Nanobody edits against an enterobacterial OB-fold domain

The target is an OB-fold nucleic acid binding domain-containing protein from Enterobacteriaceae, possibly just one domain of it. The site spans a short helix, the neighbouring loops and several beta strands. The binder is a 123-residue nanobody, numbered sequentially rather than by an antibody scheme. All structures and effects here come from comparing computed models, and none has been measured.

Target sequence: RYEDRTQLYKIGDLLPAIYATVEGEVLNCNISFGGRRMMTCQISDGTGILTMRFFNFNAAMKNSLATGRRVTAYGEIKRGNHGAEIIH

Starting nanobody: QVQLVESGGGLAKPGGSLRLSCVATGTIDSSDPLGWYRQAPGKDRELVAEIALPFLGIYADSVKGRFTISRDDAKNAVYLQMSDLKSEDTAVYYCNIRRERDEGGRVYEKEYWGQGTRVTVSS

Here is the predicted structure of the unmutated complex.
């Protein structure tokens, strides 16, 4: 049992190379079309901002990630251009 | 087109547990949000939990920490593990899938619903 998947981390406490479950409010969610089609969503719990990147998504999934929606996400924390991120 | 069949409902005591299952006909795309909703007598249907991809969940505040949604796309299935059940969890629980549709370049989502499974929590 690698990291405890039921334990929530504060986004501000995240370090690269750990697996973490976080909960936060969606700030924005945008689709880009450079190279590969990608959806990028930022969420915050008040202690920091986590970026989520999706390469497999659709319109229904994007609608689930509307601004203001509280979401729970699990994954490996990586260092991105704008801080901590999870790549889905 | 898509048919959803729920199971696992029944009678439970306060503090007890139940596991709901929902199986879909056809292939589920991992990007399709799968969800559980519930409707108690005299109340509107409400979201209980939704999962997009295996790692992204949304939970109603009333069930956080007690219910866990999960999915198994190879089995075309979504599950709701219900723990620490309370009388207010009594309802008919419905499985739901939202799918992207593209008709003449118009992209939108369409919802499909199961017939429901009844959960009763009473002492």
């Amino acid at each position: 049992r690698y990291e405890d998947r039921t334990q929530l981390y504060k986004i501000g406490d995240l370090l690269p190379a750990i697996y973490a479950t976080v909960e936060g409010e969606v700030l924005n969610c945008n689709i880009s079309f450079g190279g590969r089609r990608m959806m990028t969503c930022q969420i915050s719990d008040g202690t920091g901002i986590l970026t989520m990147r999706f390469f497999n998504f659709n319109a229904a999934m994007k609608n689930s990630l509307a601004t203001g929606r509280r979401v729970t996400a699990y994954g490996e924390i990586k260092r991105g251009n704008h801080g901590a991120e999870i790549i889905h | 087109q898509v048919q959803l069949v729920e199971s696992g409902g029944g009678l439970a005591k306060p503090g007890g547990s139940l596991r709901l299952s929902c199986v879909a006909t056809g292939t589920i795309d991992s990007s399709d949000p799968l969800g559980w909703y519930r409707q108690a007598p005299g109340k509107d249907r409400e979201l209980v939990a939704e999962i997009a991809l295996p790692f992204l969940g949304i939970y109603a505040d009333s069930v956080k920490g007690r219910f866990t949604i999960s999915r198994d796309d190879a089995k075309n299935a979504v599950y709701l593990q219900m723990s620490d059940l309370k009388s207010e969890d009594t309802a008919v629980y419905y499985c739901n899938i939202r799918r992207e549709r593209d008709e003449g370049g118009r992209v939108y989502e369409k919802e499909y619903w199961g017939q429901g499974t009844r959960v009763t929590v009473s002492s």

At the outset, the binder's CDR1 meets the target from N56 to M61, and CDR3 lies along the target helix, which runs from A59 to S64. CDR2 pairs its backbone with the target strand at T72 and Y74 and rests side chains against the target's M52, F54, M61, L65 and V71. Each variant is made from, and compared with, the best design so far, called the parent.

R98->K, in CDR3, is predicted to be severely damaging. The arginine hydrogen-bonds to the target's A60 backbone and to S64, while lysine only grazes them. Since the positive charge is preserved, the helix probably needs the reach and multiple hydrogen-bond donors of the guanidinium group.

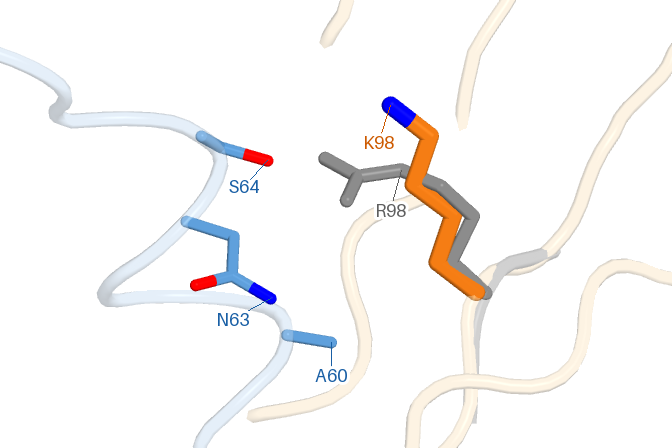
R98->K beside target A60, N63 and S64, with the old side chain gray, the new one orange and target residues blue. Here and below, any dashes link polar atoms that lie close in one sampled model; the text follows the consensus of the predictions, so the two can differ.

F55->L + L56->R + G57->H, all in CDR2, is far less likely to bind, by the model, which cannot place the variant reliably. In the parent, binder residues 55 and 57 pair with the target strand, and L56 sits among the target's M52, F54, L65 and V71. Burying a charge there is a plausible problem, though the three edits cannot be separated.

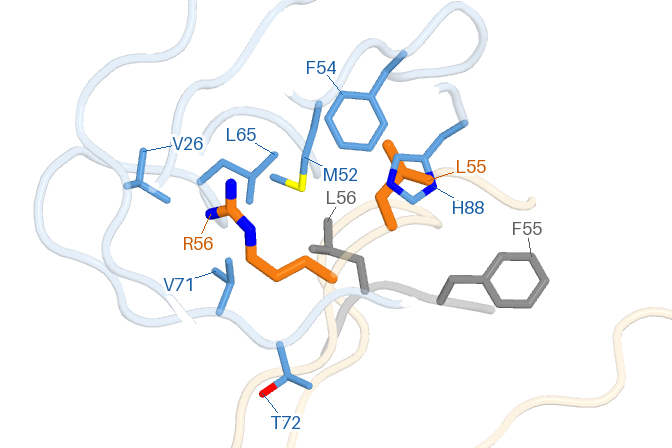
L56->R and F55->L laid onto the parent's pose, near target M52, F54, L65, V71 and H88.

For P33->V + R98->K, much weaker binding is predicted. No dependable complex emerges to show what becomes of the CDR1 proline's contact with the target's A60 and M61. The lysine is very damaging alone, so this says little about the valine.

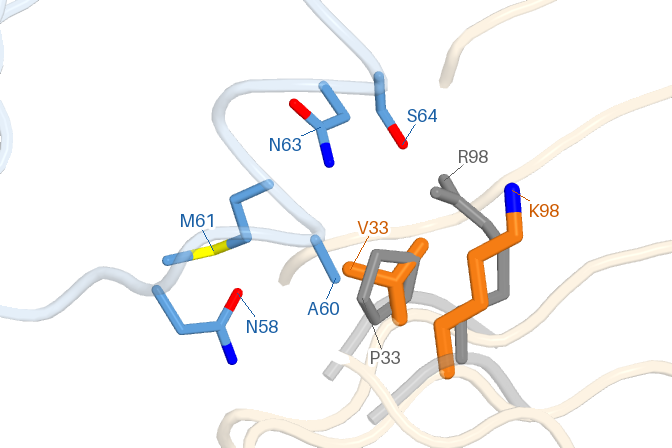
P33->V and R98->K with target N58, A60, M61, N63 and S64.

P33->V + G57->E is predicted to be tolerated, without a gain, so the parent stays. Valine covers the target's A60 and M61 as proline does, and glutamate keeps the backbone bond to target T72. CDR1 loses some contacts with the target's N56 to N58 loop and gains one. A small nonpolar side chain appears sufficient at position 33.

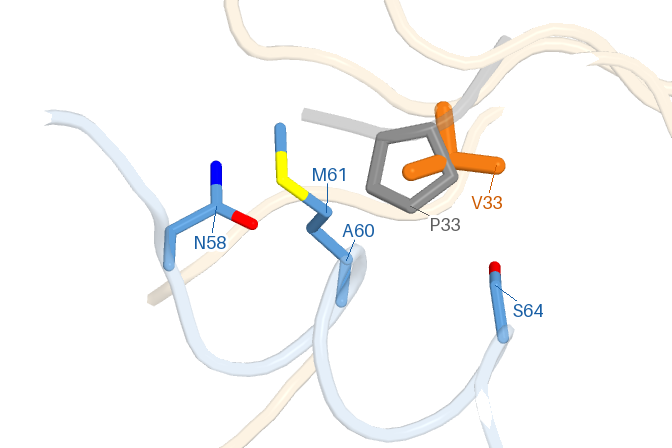
P33->V beside target N58, A60, M61 and S64.

S31->D + F55->M + R98->V is predicted to be highly damaging, and its position on the target is uncertain. It replaces a serine bonded to the target's N56 and F57, an aromatic ring against target Y74, and the arginine on the helix. Losing the arginine could be enough, but no edit is isolated.

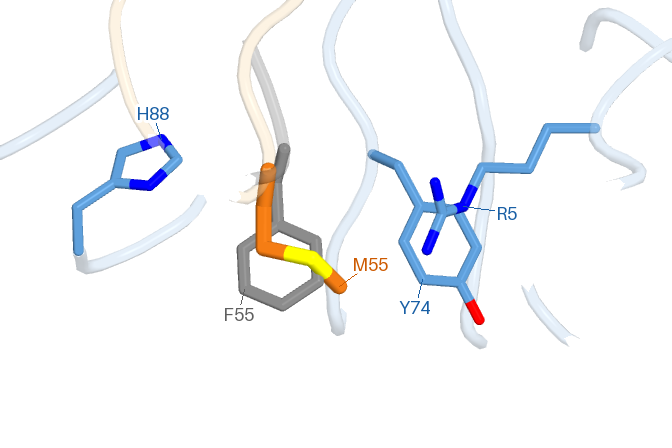
F55->M near target R5, Y74 and H88.

By the model, L56->F + E109->D is much less likely to bind. There is no trustworthy structure to inspect. Phenylalanine may crowd the hydrophobic pocket that leucine occupies, and the shorter aspartate in CDR3 may fall short of the target's N63, to which glutamate bonds.

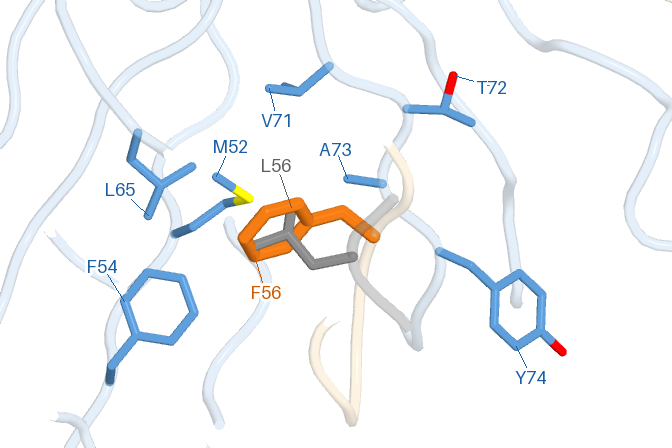
L56->F among target M52, F54, L65, V71 and A73.

G57->K + E109->I is predicted to be advantageous and becomes the parent. Lysine retains the backbone bond to target T72. Isoleucine gives up the hydrogen bond to target N63 but lies against A59, A60 and N63, and the binder's R98 now bonds to N63 instead. Nonpolar cover may suit these exposed alanines, although either edit could supply the gain.

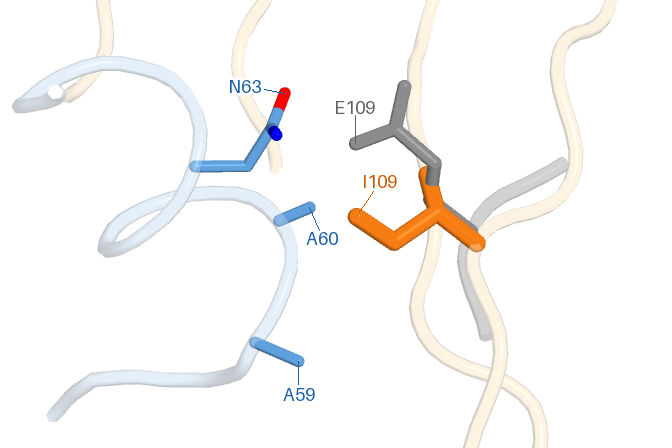
E109->I beside target A59, A60 and N63.

E50->Q + L56->K + R99->L is predicted to bind far more weakly, with no settled binding mode. In the parent, E50 bonds to the target's S64 and R99 only brushes target A60. As with arginine earlier, a charge in the L56 pocket is the natural suspect, but this is an inference.

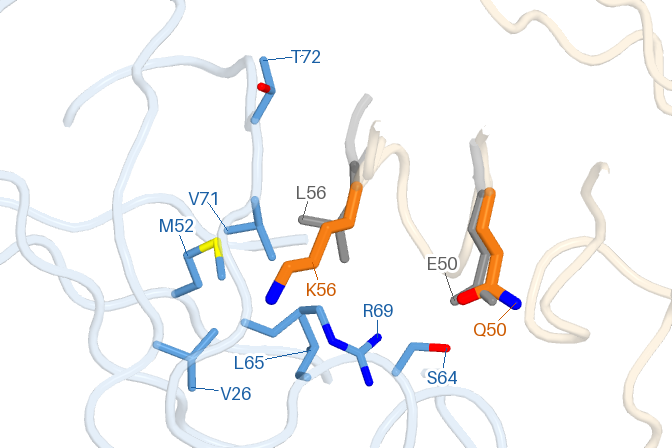
L56->K and E50->Q laid onto the parent's pose, near target M52, S64, L65, R69 and V71.

S31->V + E50->K + R98->Y is less likely to bind, by the model. Valine exchanges the serine's hydrogen bonds to target N56 for broader contact with the loop and M61. K50 still bonds to target S64 but brings a positive charge near target R69. Tyrosine loses all of the arginine's bonds to the helix. Repulsion and lost bonds could both contribute.

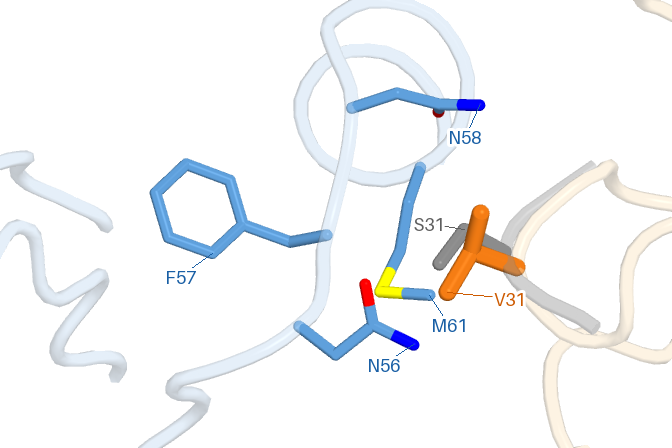
S31->V with target N56, F57, N58 and M61.

With L53->F + K57->M, tighter binding is predicted, and both edits are carried forward. The new CDR2 ring keeps the leucine's contacts with the target's F54 and M61 and touches N56 in place of H88, which the binder's F55 takes up. Methionine adds side-chain contact with target T72 to the backbone bond. Both edits plausibly improve nonpolar fit, and their shares are unknown.

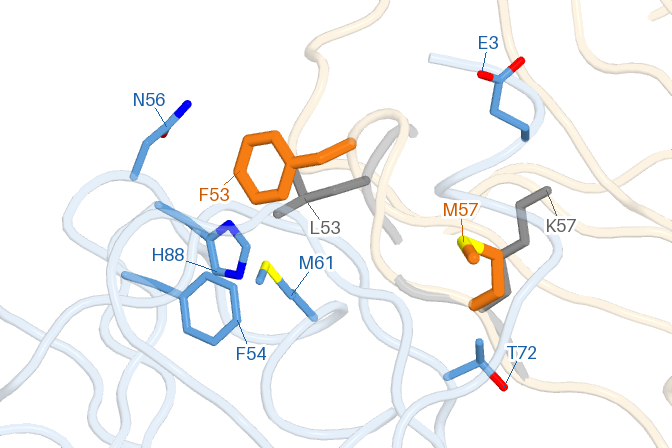
L53->F and K57->M with target F54, N56, M61, T72 and H88.

A52->I is predicted to be advantageous and joins the parent. Alanine scarcely reaches the target's M61, whereas isoleucine rests against it, and the binder's L56 gains contact with target A73. As a lone edit, it suggests that CDR2 has unfilled space beside the methionine that a larger hydrophobic side chain can use.

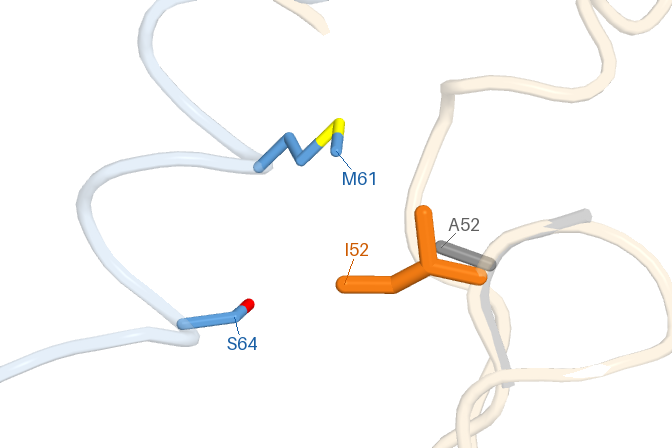
A52->I beside target M61 and S64.

D29->S + M57->K leaves predicted binding about the same and is not adopted. Either residue at CDR1 position 29 only skims the target's N56. Lysine keeps the backbone bond to target T72 but loses the side-chain contact, and the binder's P54 loses a backbone bond to target R5. Neither contact seems essential here.

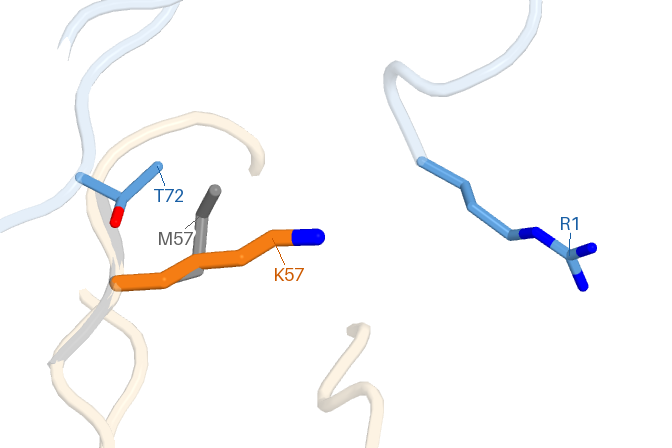
M57->K near target R1 and T72.

F53->Y + R98->W is predicted to be damaging. Tyrosine bonds to the backbone of the target's N56 and stays on M61, but loses contact with F54. Tryptophan hardly meets target A60 and makes neither of the arginine's bonds to N63 and S64. That echoes the other replacements of R98, though the tyrosine may add to the cost.

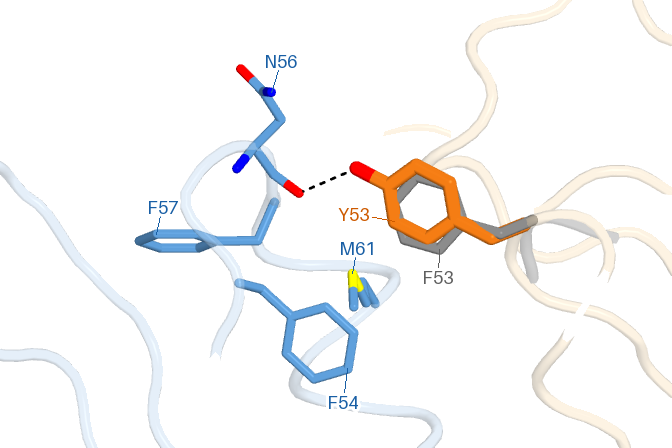
F53->Y among target F54, N56, F57 and M61.

S30->G + F55->W + I109->E is more likely to bind, by the model, and becomes the parent. Tryptophan keeps the backbone pairing and the contacts with the target's Y74 and H88, extends to M52, F54 and A73, and hydrogen-bonds to H88. Glycine removes a marginal contact with target N56, and the restored E109 takes the bond to target N63 back from R98. The larger ring is the likeliest source of the gain, but it is not tested alone.

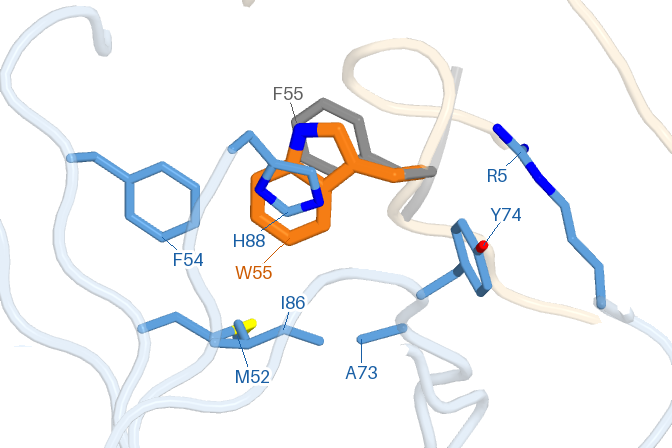
F55->W with target M52, F54, A73, Y74, I86 and H88.

M57->H is predicted to bind much more weakly. The backbone bond to target T72 survives, but the side-chain contact goes, as do contacts from the binder's D29, S31 and F53 to target N56. A new salt bridge from binder D61 to target R70 does not compensate. Lysine also lacks the side-chain contact and is tolerated, so that loss explains little. The rigid ring may instead shift how the binder sits.

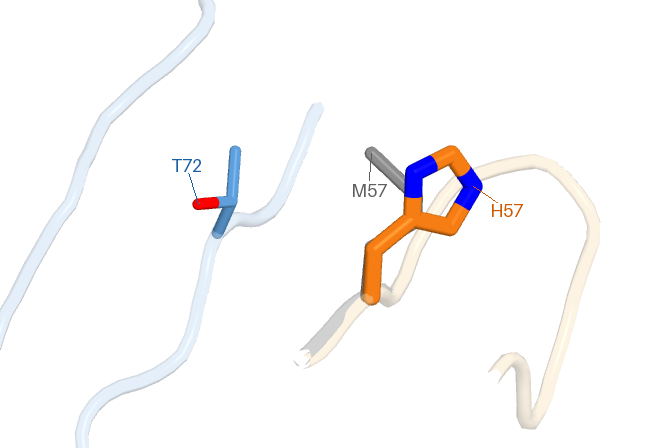
M57->H beside target T72.

For D29->S + E100->Q, the model makes binding less likely. In this parent D29 hydrogen-bonds to the target's N56, and serine loses that bond, which may explain why the same edit seemed harmless earlier. In CDR3, glutamine keeps the glutamate's contacts with target N58 and A59. The binder's I52 and W55 also lose some hydrophobic contacts, so the cause is uncertain.

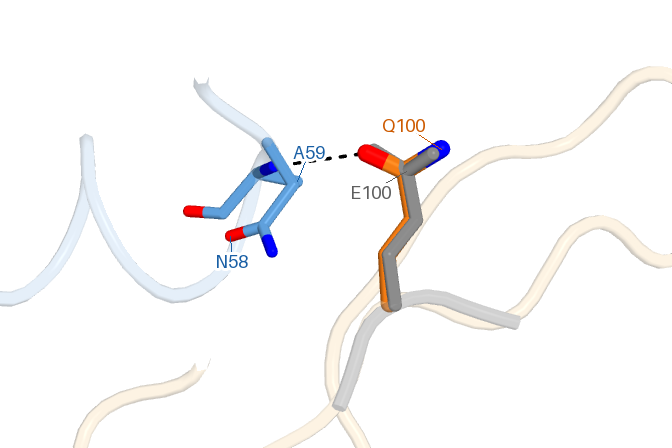
E100->Q beside target N58 and A59.

S31->D is predicted to be damaging. Serine touches the target's N56 and F57 and bonds to N58. Aspartate makes hydrogen bonds of its own to F57 and N58 but leaves N56, while the binder's D29 loses its bond to N56 and W55 loses target M52. A further acid between the binder's D29 and D32 may unsettle CDR1.

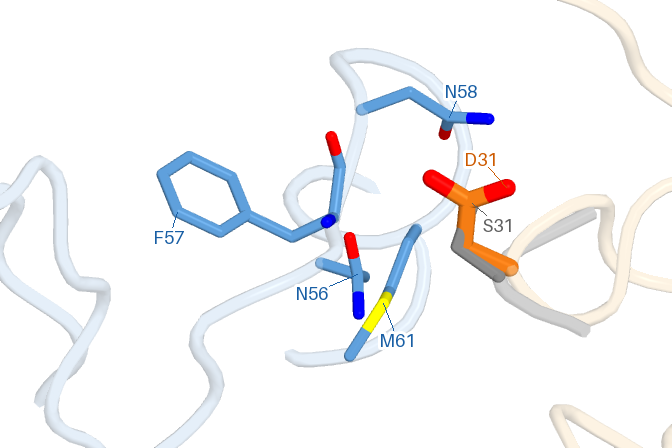
S31->D with target N56, F57, N58 and M61.

M57->S + I58->W is predicted to bind far more weakly. Serine keeps only the backbone bond to target T72, and tryptophan meets the same target residues as isoleucine, namely S64, R69 and V71. Binder E50 gains a salt bridge to R69, but I52 loses target L65 and W55 loses target M52. The bulkier residue may push CDR2 out of position, though the contacts do not clearly explain so large a drop.

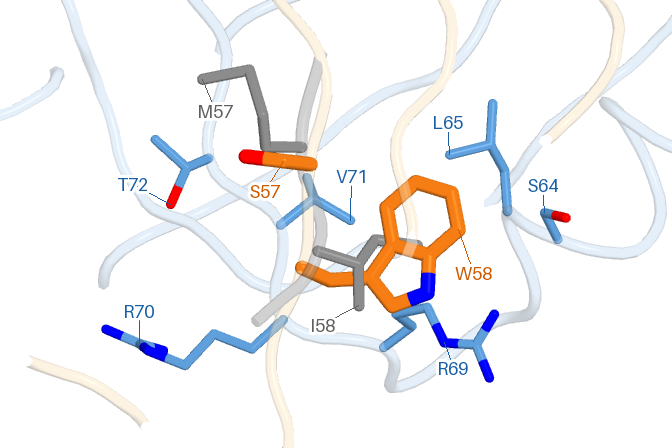
I58->W and M57->S with target S64, L65, R69, V71 and T72.

The best design overall is the parent produced by S30->G + F55->W + I109->E. It differs from the start by S30->G + A52->I + L53->F + F55->W + G57->M, has a confidently modelled interface, and is predicted to bind far more tightly.

Final nanobody: QVQLVESGGGLAKPGGSLRLSCVATGTIDGSDPLGWYRQAPGKDRELVAEIIFPWLMIYADSVKGRFTISRDDAKNAVYLQMSDLKSEDTAVYYCNIRRERDEGGRVYEKEYWGQGTRVTVSS

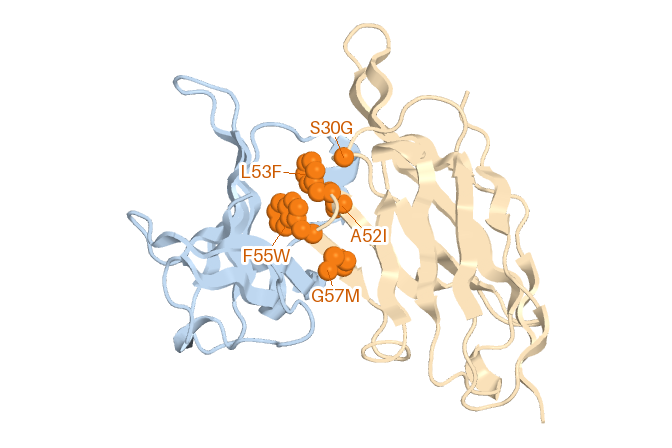
The final complex, with the target pale blue, the binder pale orange and side chains that differ from the start as orange spheres.

The predictions favor a hydrophobic CDR2 whose backbone pairs with the target's T72 and Y74. Isoleucine at binder position 52 covers target M61 and L65, and this is the only gain traced to a single edit. The best design also has phenylalanine at 53 against target F54 and M61, tryptophan at 55 reaching from M52 to H88, leucine at 56 in the pocket by L65 and V71, and isoleucine at 58 over V71. Position 57 accepts long, flexible side chains such as methionine or lysine.

Around that core, the predictions favor polar contacts. Arginine at binder position 98 bonds to the target's A60 and S64, and every variant that replaces it fares worse. Serine at 31 suits the target's N56 to N58 loop, with D29 and D32 bonding on either side. E50 and E100 bond to the helix, while position 109 appears in improved designs as either glutamate or isoleucine, and 33 accepts proline or valine.

The clearest things to avoid, by the model, are lysine at 98, histidine at 57 and aspartate at 31, each damaging alone. Charge or extra bulk at 56, tryptophan at 58 and a positive charge at 50 near the target's R69 also look unfavorable, but that evidence comes only from combined edits.